Minibinder design against the acetolactate synthase small subunit

The target was the small, regulatory subunit of acetolactate synthase from Bacillota, or possibly one domain of it. The site comprised a helix, the exposed edge of a neighbouring sheet, and a stretch near the C-terminus.

Target sequence: MKHLHVLTVLVENNAGVLSRVAGLFARRAYNIDSLSVGETEDPAKSRMTIATHADDATLTQIKHQLAKLNEVLEIAELNKENAALREHVLIKVAAKERSAVMEICDIFRARIVDISRETLTAELTGGPSKINAFIDQLEQHEIKDLVRTGLTGLPRG

Starting binder, 92 residues: GDEAEEILSLLRRVEEALRRGESADDILAEARRKAARSGSKRFSAFLSFAEFALKQSARRPSDTLPSLHASFSNGKPISLSFSFSRRRRRRQ

The two are predicted to dock like this:
Amino acid sequence: MKHLHVLTVLVENNAGVLSRVAGLFARRAYNIDSLSVGETEDPAKSRMTIATHADDATLTQIKHQLAKLNEVLEIAELNKENAALREHVLIKVAAKERSAVMEICDIFRARIVDISRETLTAELTGGPSKINAFIDQLEQHEIKDLVRTGLTGLPRG
Amino acid sequence: GDEAEEILSLLRRVEEALRRGESADDILAEARRKAARSGSKRFSAFLSFAEFALKQSARRPSDTLPSLHASFSNGKPISLSFSFSRRRRRRQ
Repeated sequence: MKHLHVLTVLVENNAGVLSRVAGLFARRAYNIDSLSVGETEDPAKSRMTIATHADDATLTQIKHQLAKLNEVLEIAELNKENAALREHVLIKVAAKERSAVMEICDIFRARIVDISRETLTAELTGGPSKINAFIDQLEQHEIKDLVRTGLTGLPRG
Repeated sequence: GDEAEEILSLLRRVEEALRRGESADDILAEARRKAARSGSKRFSAFLSFAEFALKQSARRPSDTLPSLHASFSNGKPISLSFSFSRRRRRRQ
């Protein structure tokens, strides 16, 4: 029974760590919905946020294999109860129905960041359901380009 | 340009190829030669990221919509990500 799982993984910030994580996932054939990596307040450390649909057995395997890597300092599972989970999206939409697109952006409190003769570009940060709903509403207006960061998160408290 | 521009170009080209269902092999081979010539650890790390994203994309359904993203501040990378979602269909 597969469910969405989100892991936060604190790692040493060195050139080899991403390659080692990639090798682990390739060898074990794990699927990833999204991965994000960024430096923490300590520049020697980076935090990965990994979103995957997996059953409990597969998730346990993923956590165990990641823990074997010398560069991995911490692993925790995040959910909406114990964490702030956010994703950022930039979406470029055809301007044929400019007013309708602007109304959708207003409803979702998305920020329009670029206007051209042919397109509008908007940004939105939010939880998974808000981001997905925003994209769903804009699909009928000819999405020209879409960039998603994937989920990132930190524990609450 | 600078290295940040080359990295963003690499990620964009890989993303575009994946979205069209095309092979990124030539793009990655060119990038490997650039990495070898420059010796840049940073460029090599982003190349590994693009290769990782490619391998993950190959495991997903053909209607998958990939996103690859990196951001820089003062030439320094501050974030790096990839994500996959199903392509949304227009209403019938």

The binder's third helix lay against target residues Leu18 to Ile32. Its second strand paired with the target strand running from Asp33 to Val37, while its first strand reached target Val147 and Arg148. All structures and outcomes here came from computation, and none was measured experimentally. Each trial was compared with the parent, the best design up to that point.

Trial 1 put phenylalanine in place of Arg19, a first-helix residue that hydrogen-bonded to the backbone of target Leu146. The mutant scored below the parent. The ring found no lasting contact, and although new contacts appeared elsewhere, they apparently could not make up for a hydrogen bond that phenylalanine cannot donate.

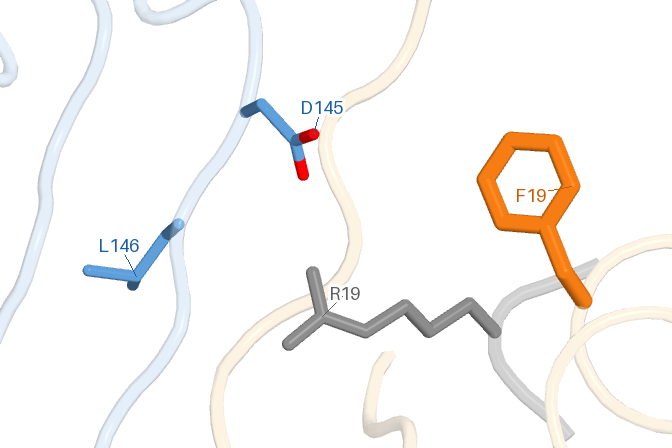
Phenylalanine in place of Arg19 near target Asp145 and Leu146, with the old side chain gray, the new one orange and target residues blue. Each close-up shows one of several predicted models, with close polar atoms joined by dashes; the text goes by what most predictions agree on, which may be fewer bonds.

Trial 2 tested alanine in place of Phe82, which sat in the second strand, packed against target Ile32 and Leu35, and paired with the Leu35 backbone. This was predicted to be severely damaging, and no reliable complex was modelled. Alanine can still make backbone bonds, so the likely cause was the loss of the ring covering those hydrophobic residues.

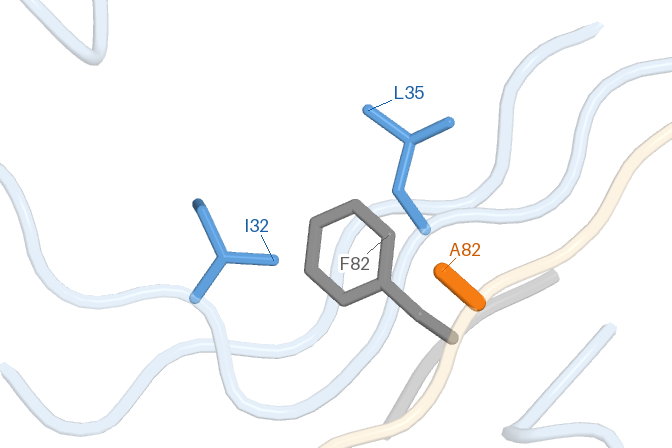
Alanine in place of Phe82, with target Ile32 and Leu35.

Trial 3 combined methionine in place of Leu80 with tyrosine in place of Arg88. Leu80, in the second strand, had paired with the backbone of target Val37, and Arg88, in the tail, had formed salt bridges with target Asp136 and Glu139. The design came out ahead in the prediction and became the parent. Met80 kept the backbone bond, Tyr88 rested on target Glu139 and Ile143, and binder Phe52 gained contact with target Val21. Added nonpolar packing may have outweighed the exposed salt bridges, though neither mutation was tested alone.

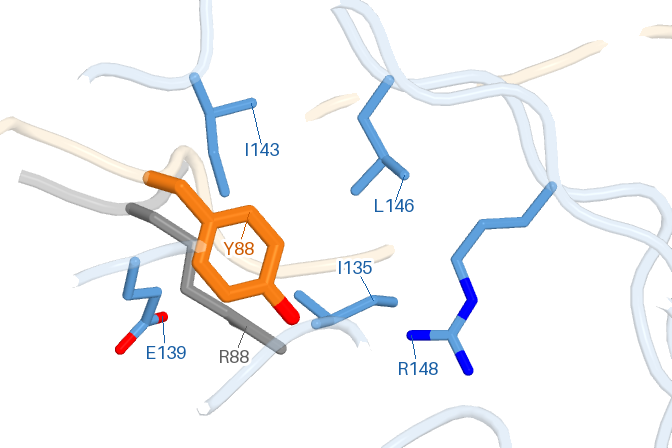
Tyrosine in place of Arg88, with the old binder laid onto the new pose, near target Glu139, Ile143 and Leu146.

Trial 4 placed two mutations in the third helix, asparagine in place of Gln56 and leucine in place of Arg59. Gln56 had hydrogen-bonded to the backbone of target Tyr30 and Ile32, and Arg59 to the Ala29 backbone and to Asn31. The pair scored far below the parent and gave no dependable binding pose. Asparagine may be too short to reach this target loop, and leucine's side chain cannot hydrogen-bond, but their effects could not be separated.

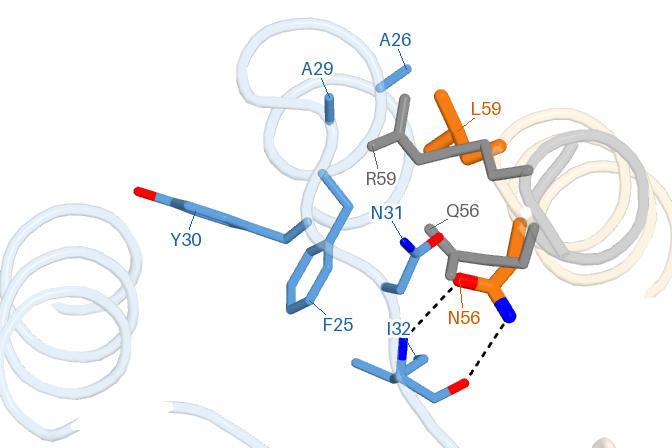
Asparagine in place of Gln56 and leucine in place of Arg59, beside the target loop from Ala29 to Ile32.

Trial 5 returned to the ring lying on target Ile32 and Leu35, with methionine in place of Phe82. It came out behind in the prediction. Methionine kept both contacts and the backbone pairing, while target Leu18 lost binder Phe52 and met Met80 instead. A flexible chain probably filled this space less well than a flat ring, though far better than alanine.

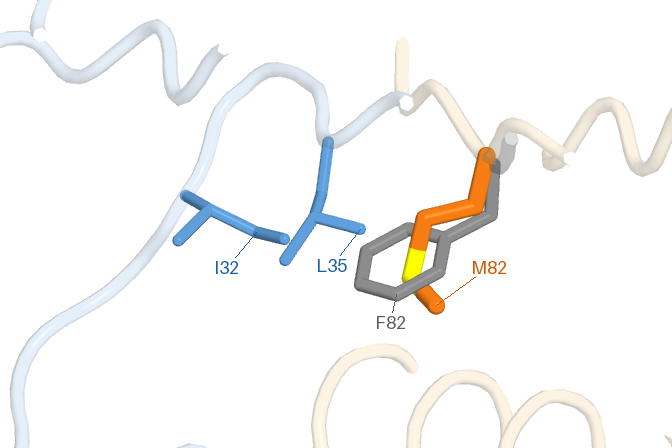
Methionine in place of Phe82, with target Ile32 and Leu35.

Trial 6 used histidine in place of Met80 and leucine in place of Phe82, residues paired with the backbone of target Val37 and Leu35 respectively. The result scored below the parent. Both backbone bonds survived, and His80 packed against target Leu18 and Val37. However, Leu82 packed only against Ile32, and binder Phe52 lost target Leu18, Val21 and Leu35. The hydrophobic cluster seemed to have loosened, and either mutation could have contributed.

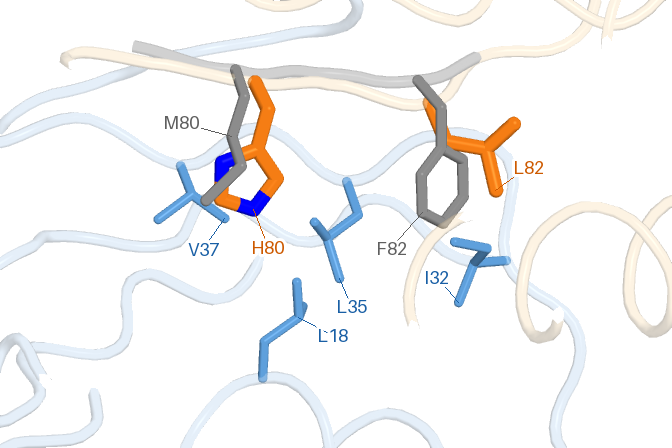
Histidine in place of Met80 and leucine in place of Phe82, with target Leu18, Ile32, Leu35 and Val37.

Trial 7 again had phenylalanine in place of Arg19, now with methionine in place of Arg60, just past the third helix. In this parent, Arg19 bonded to the target Leu146 backbone and formed a salt bridge with Asp145, while Arg60 did likewise with target Ile32 and Asp33. The prediction put the mutant far behind. Phe19 had no stable partner, Met60 only grazed Ile32, and some packing on target Leu18, Leu146 and Arg148 disappeared. The drop exceeded that in trial 1, suggesting that Arg60 mattered too, although the parents differed.

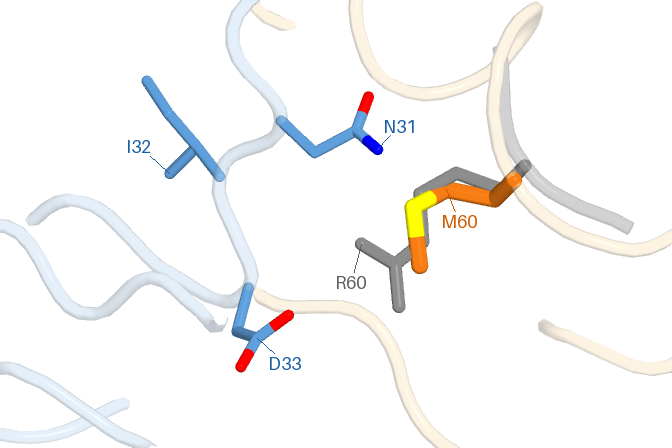
Methionine in place of Arg60, with target Asn31, Ile32 and Asp33.

Trial 8 tried leucine in place of Ile78, a second-strand residue whose backbone bonded to that of target Glu39. The mutation was predicted to be neutral, and the parent was retained. Leu78 only brushed target Val37 to Glu39, while binder Met80 picked up target Leu18. The backbone bond at this end of the strand was perhaps dispensable.

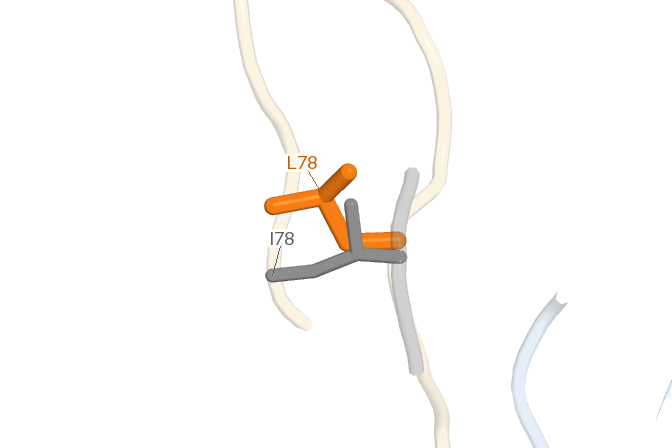
Leucine in place of Ile78, with no target residue near enough to be drawn.

Trial 9 paired tyrosine in place of Phe52 with valine in place of Ile78, the partner of target Glu39. From the third helix, Phe52 had nestled among target Leu18, Val21, Ala22, Phe25, Ile32 and Leu35. The combination was predicted to be highly damaging, with no credible pose. Forcing a hydroxyl into that nonpolar pocket was the likelier cause, since position 78 had accepted leucine, but a role for valine was not excluded.

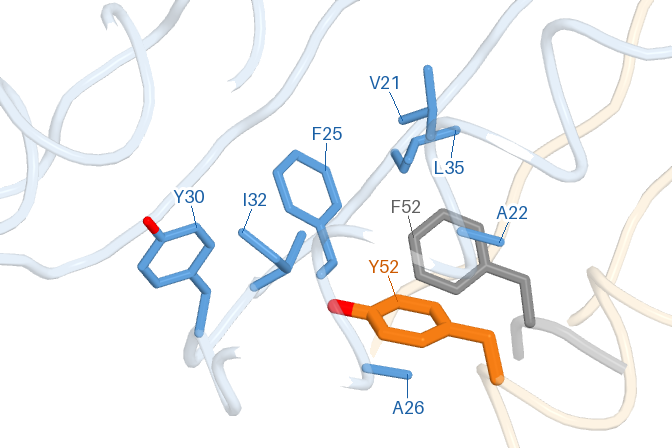
Tyrosine in place of Phe52, among target Val21, Ala22, Phe25, Ile32 and Leu35.

Trial 10 introduced lysine in place of Arg90, a tail residue without a consistent target contact. It scored level with the parent and was not kept. Lys90 touched target Glu142, but an exchange that preserved charge in a probably mobile tail seemed to matter little.

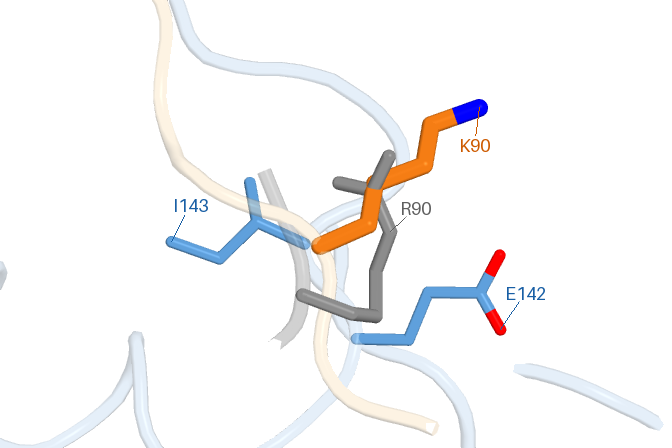
Lysine in place of Arg90, near target Glu142 and Ile143.

Trial 11 tested leucine in place of Gln56 and alanine in place of Ser85. Gln56 had bonded to the backbone of target Tyr30 and Ile32, whereas Ser85, in the second strand, had only skirted target Leu146 and Arg148. The design came out far behind, and the prediction could not place it with confidence. Together with trial 4, this pointed to a need for glutamine's reach and amide group, although Gln56 was never mutated alone.

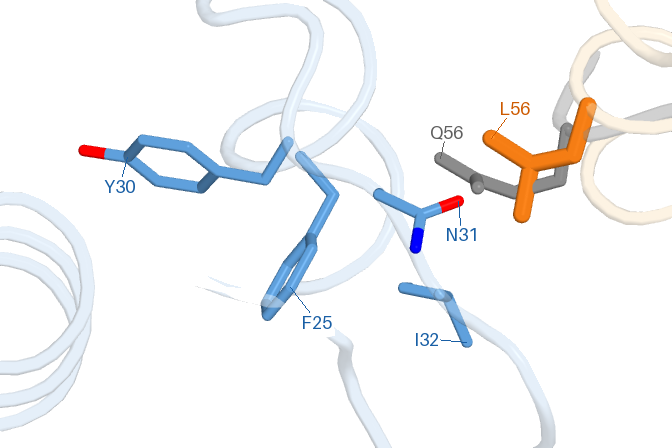
Leucine in place of Gln56, with target Phe25, Tyr30, Asn31 and Ile32.

Trial 12 put arginine in place of Pro77, which lay early in the second strand and made no persistent target contact. This was predicted to be advantageous, and the mutant became the parent. Arg77 lay against target Glu39, and binder Ser48 replaced Phe49 in contacting target Leu18. A long, positive side chain plausibly suited the acidic patch of target Glu39 and Glu41, and removing proline may also have helped the strand.

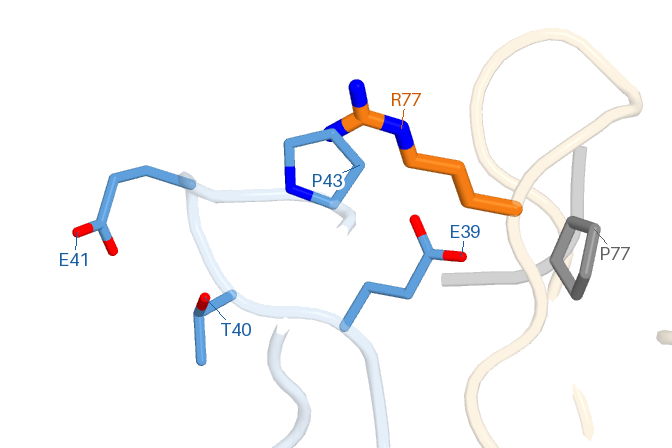
Arginine in place of Pro77, near target Glu39, Thr40 and Glu41.

Trial 13 tried lysine in place of Ile78, which by then only brushed target Val37 to Glu39. The mutant scored below the parent. Lys78 made a salt bridge and a backbone bond with target Glu39, but Arg77 lost its contact there. The neighbouring positive residues may have competed for the same glutamate.

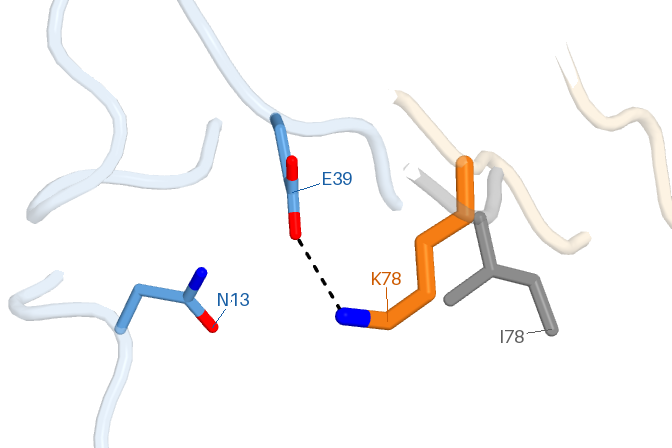
Lysine in place of Ile78, with target Asn13 and Glu39.

Trial 14 combined leucine in place of Lys41 with tyrosine in place of Arg59, both in the third helix. Lys41 had no regular partner, while Arg59 had hydrogen-bonded to target Ala29 and Asn31. The pair was predicted to be damaging. Leu41 came only marginally close to target Ala15, as did Tyr59 to target Ala26 and Asn31. Losing the arginine's hydrogen bonds was the probable cost, though it was not isolated.

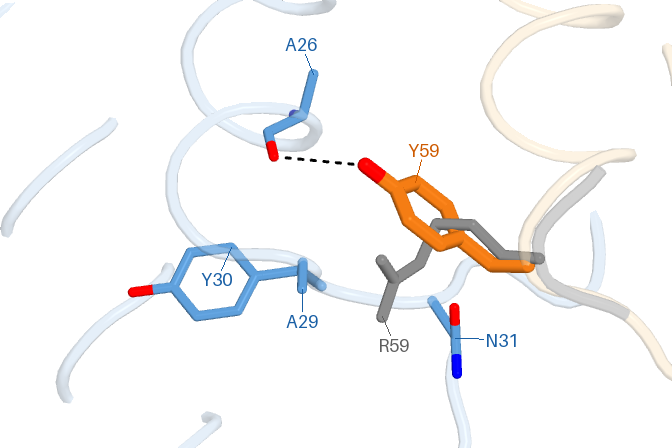
Tyrosine in place of Arg59, with target Ala26, Ala29, Tyr30 and Asn31.

Trial 15 used lysine in place of Ala45, in the third helix, and phenylalanine in place of Ser79, in the second strand. Ala45 had made only glancing contact with target Leu18, and Ser79 with target Val37 and Gly38. This design came out ahead in the prediction and was kept. Lys45 hydrogen-bonded to target Asn13 and packed against Ala15, while Phe79 covered target Ser36 and Val37. Both larger side chains reached surface that had been little used, so either or both could explain the gain.

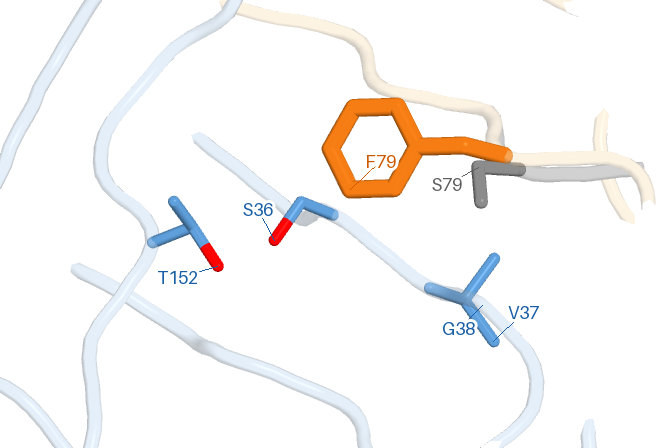
Phenylalanine in place of Ser79, with target Ser36, Val37, Gly38 and Thr152.

The design from trial 15 was the best overall, carrying Lys45, Arg77, Phe79, Met80 and Tyr88. It scored far above the start, and its interface was predicted with confidence. In that model, Arg77 formed a salt bridge with target Glu39, and Tyr88 lay on target Ile143, Lys144 and Leu146.

Final binder: GDEAEEILSLLRRVEEALRRGESADDILAEARRKAARSGSKRFSKFLSFAEFALKQSARRPSDTLPSLHASFSNGKRIFMSFSFSRRYRRRQ

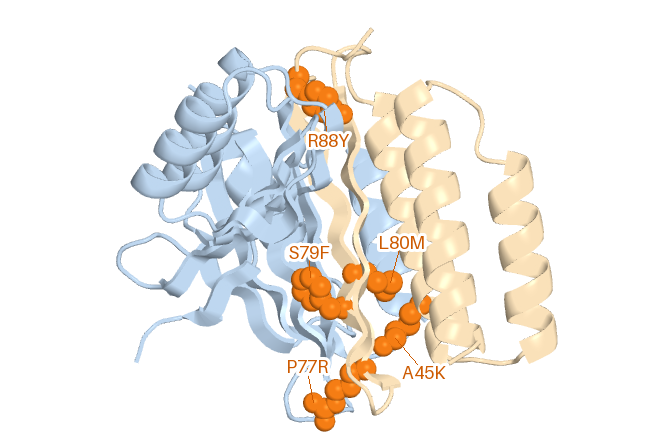
The final complex, with the target pale blue, the binder pale orange and the side chains that differ from the start as orange spheres.

The predictions favored a binder that paired with the target strand from Asp33 to Val37 and covered the adjacent hydrophobic patch with phenylalanines at binder positions 52 and 82. Around this core, they favored long hydrogen-bond donors: Gln56, Arg59 and Arg60 for the target stretch from Ala29 to Asp33, and Arg19 for target Asp145 and Leu146. At the rim, arginine at binder position 77 suited target Glu39. Lys45 with Phe79, and Met80 with Tyr88, were favored as pairs.

The predictions disfavored smaller or nonaromatic residues at binder position 82, phenylalanine at 19, and a lysine beside Arg77. Evidence from combined mutations also argued against a hydroxyl on the ring at 52, and against shortening Gln56 or replacing it, Arg59 or Arg60 with hydrophobic side chains.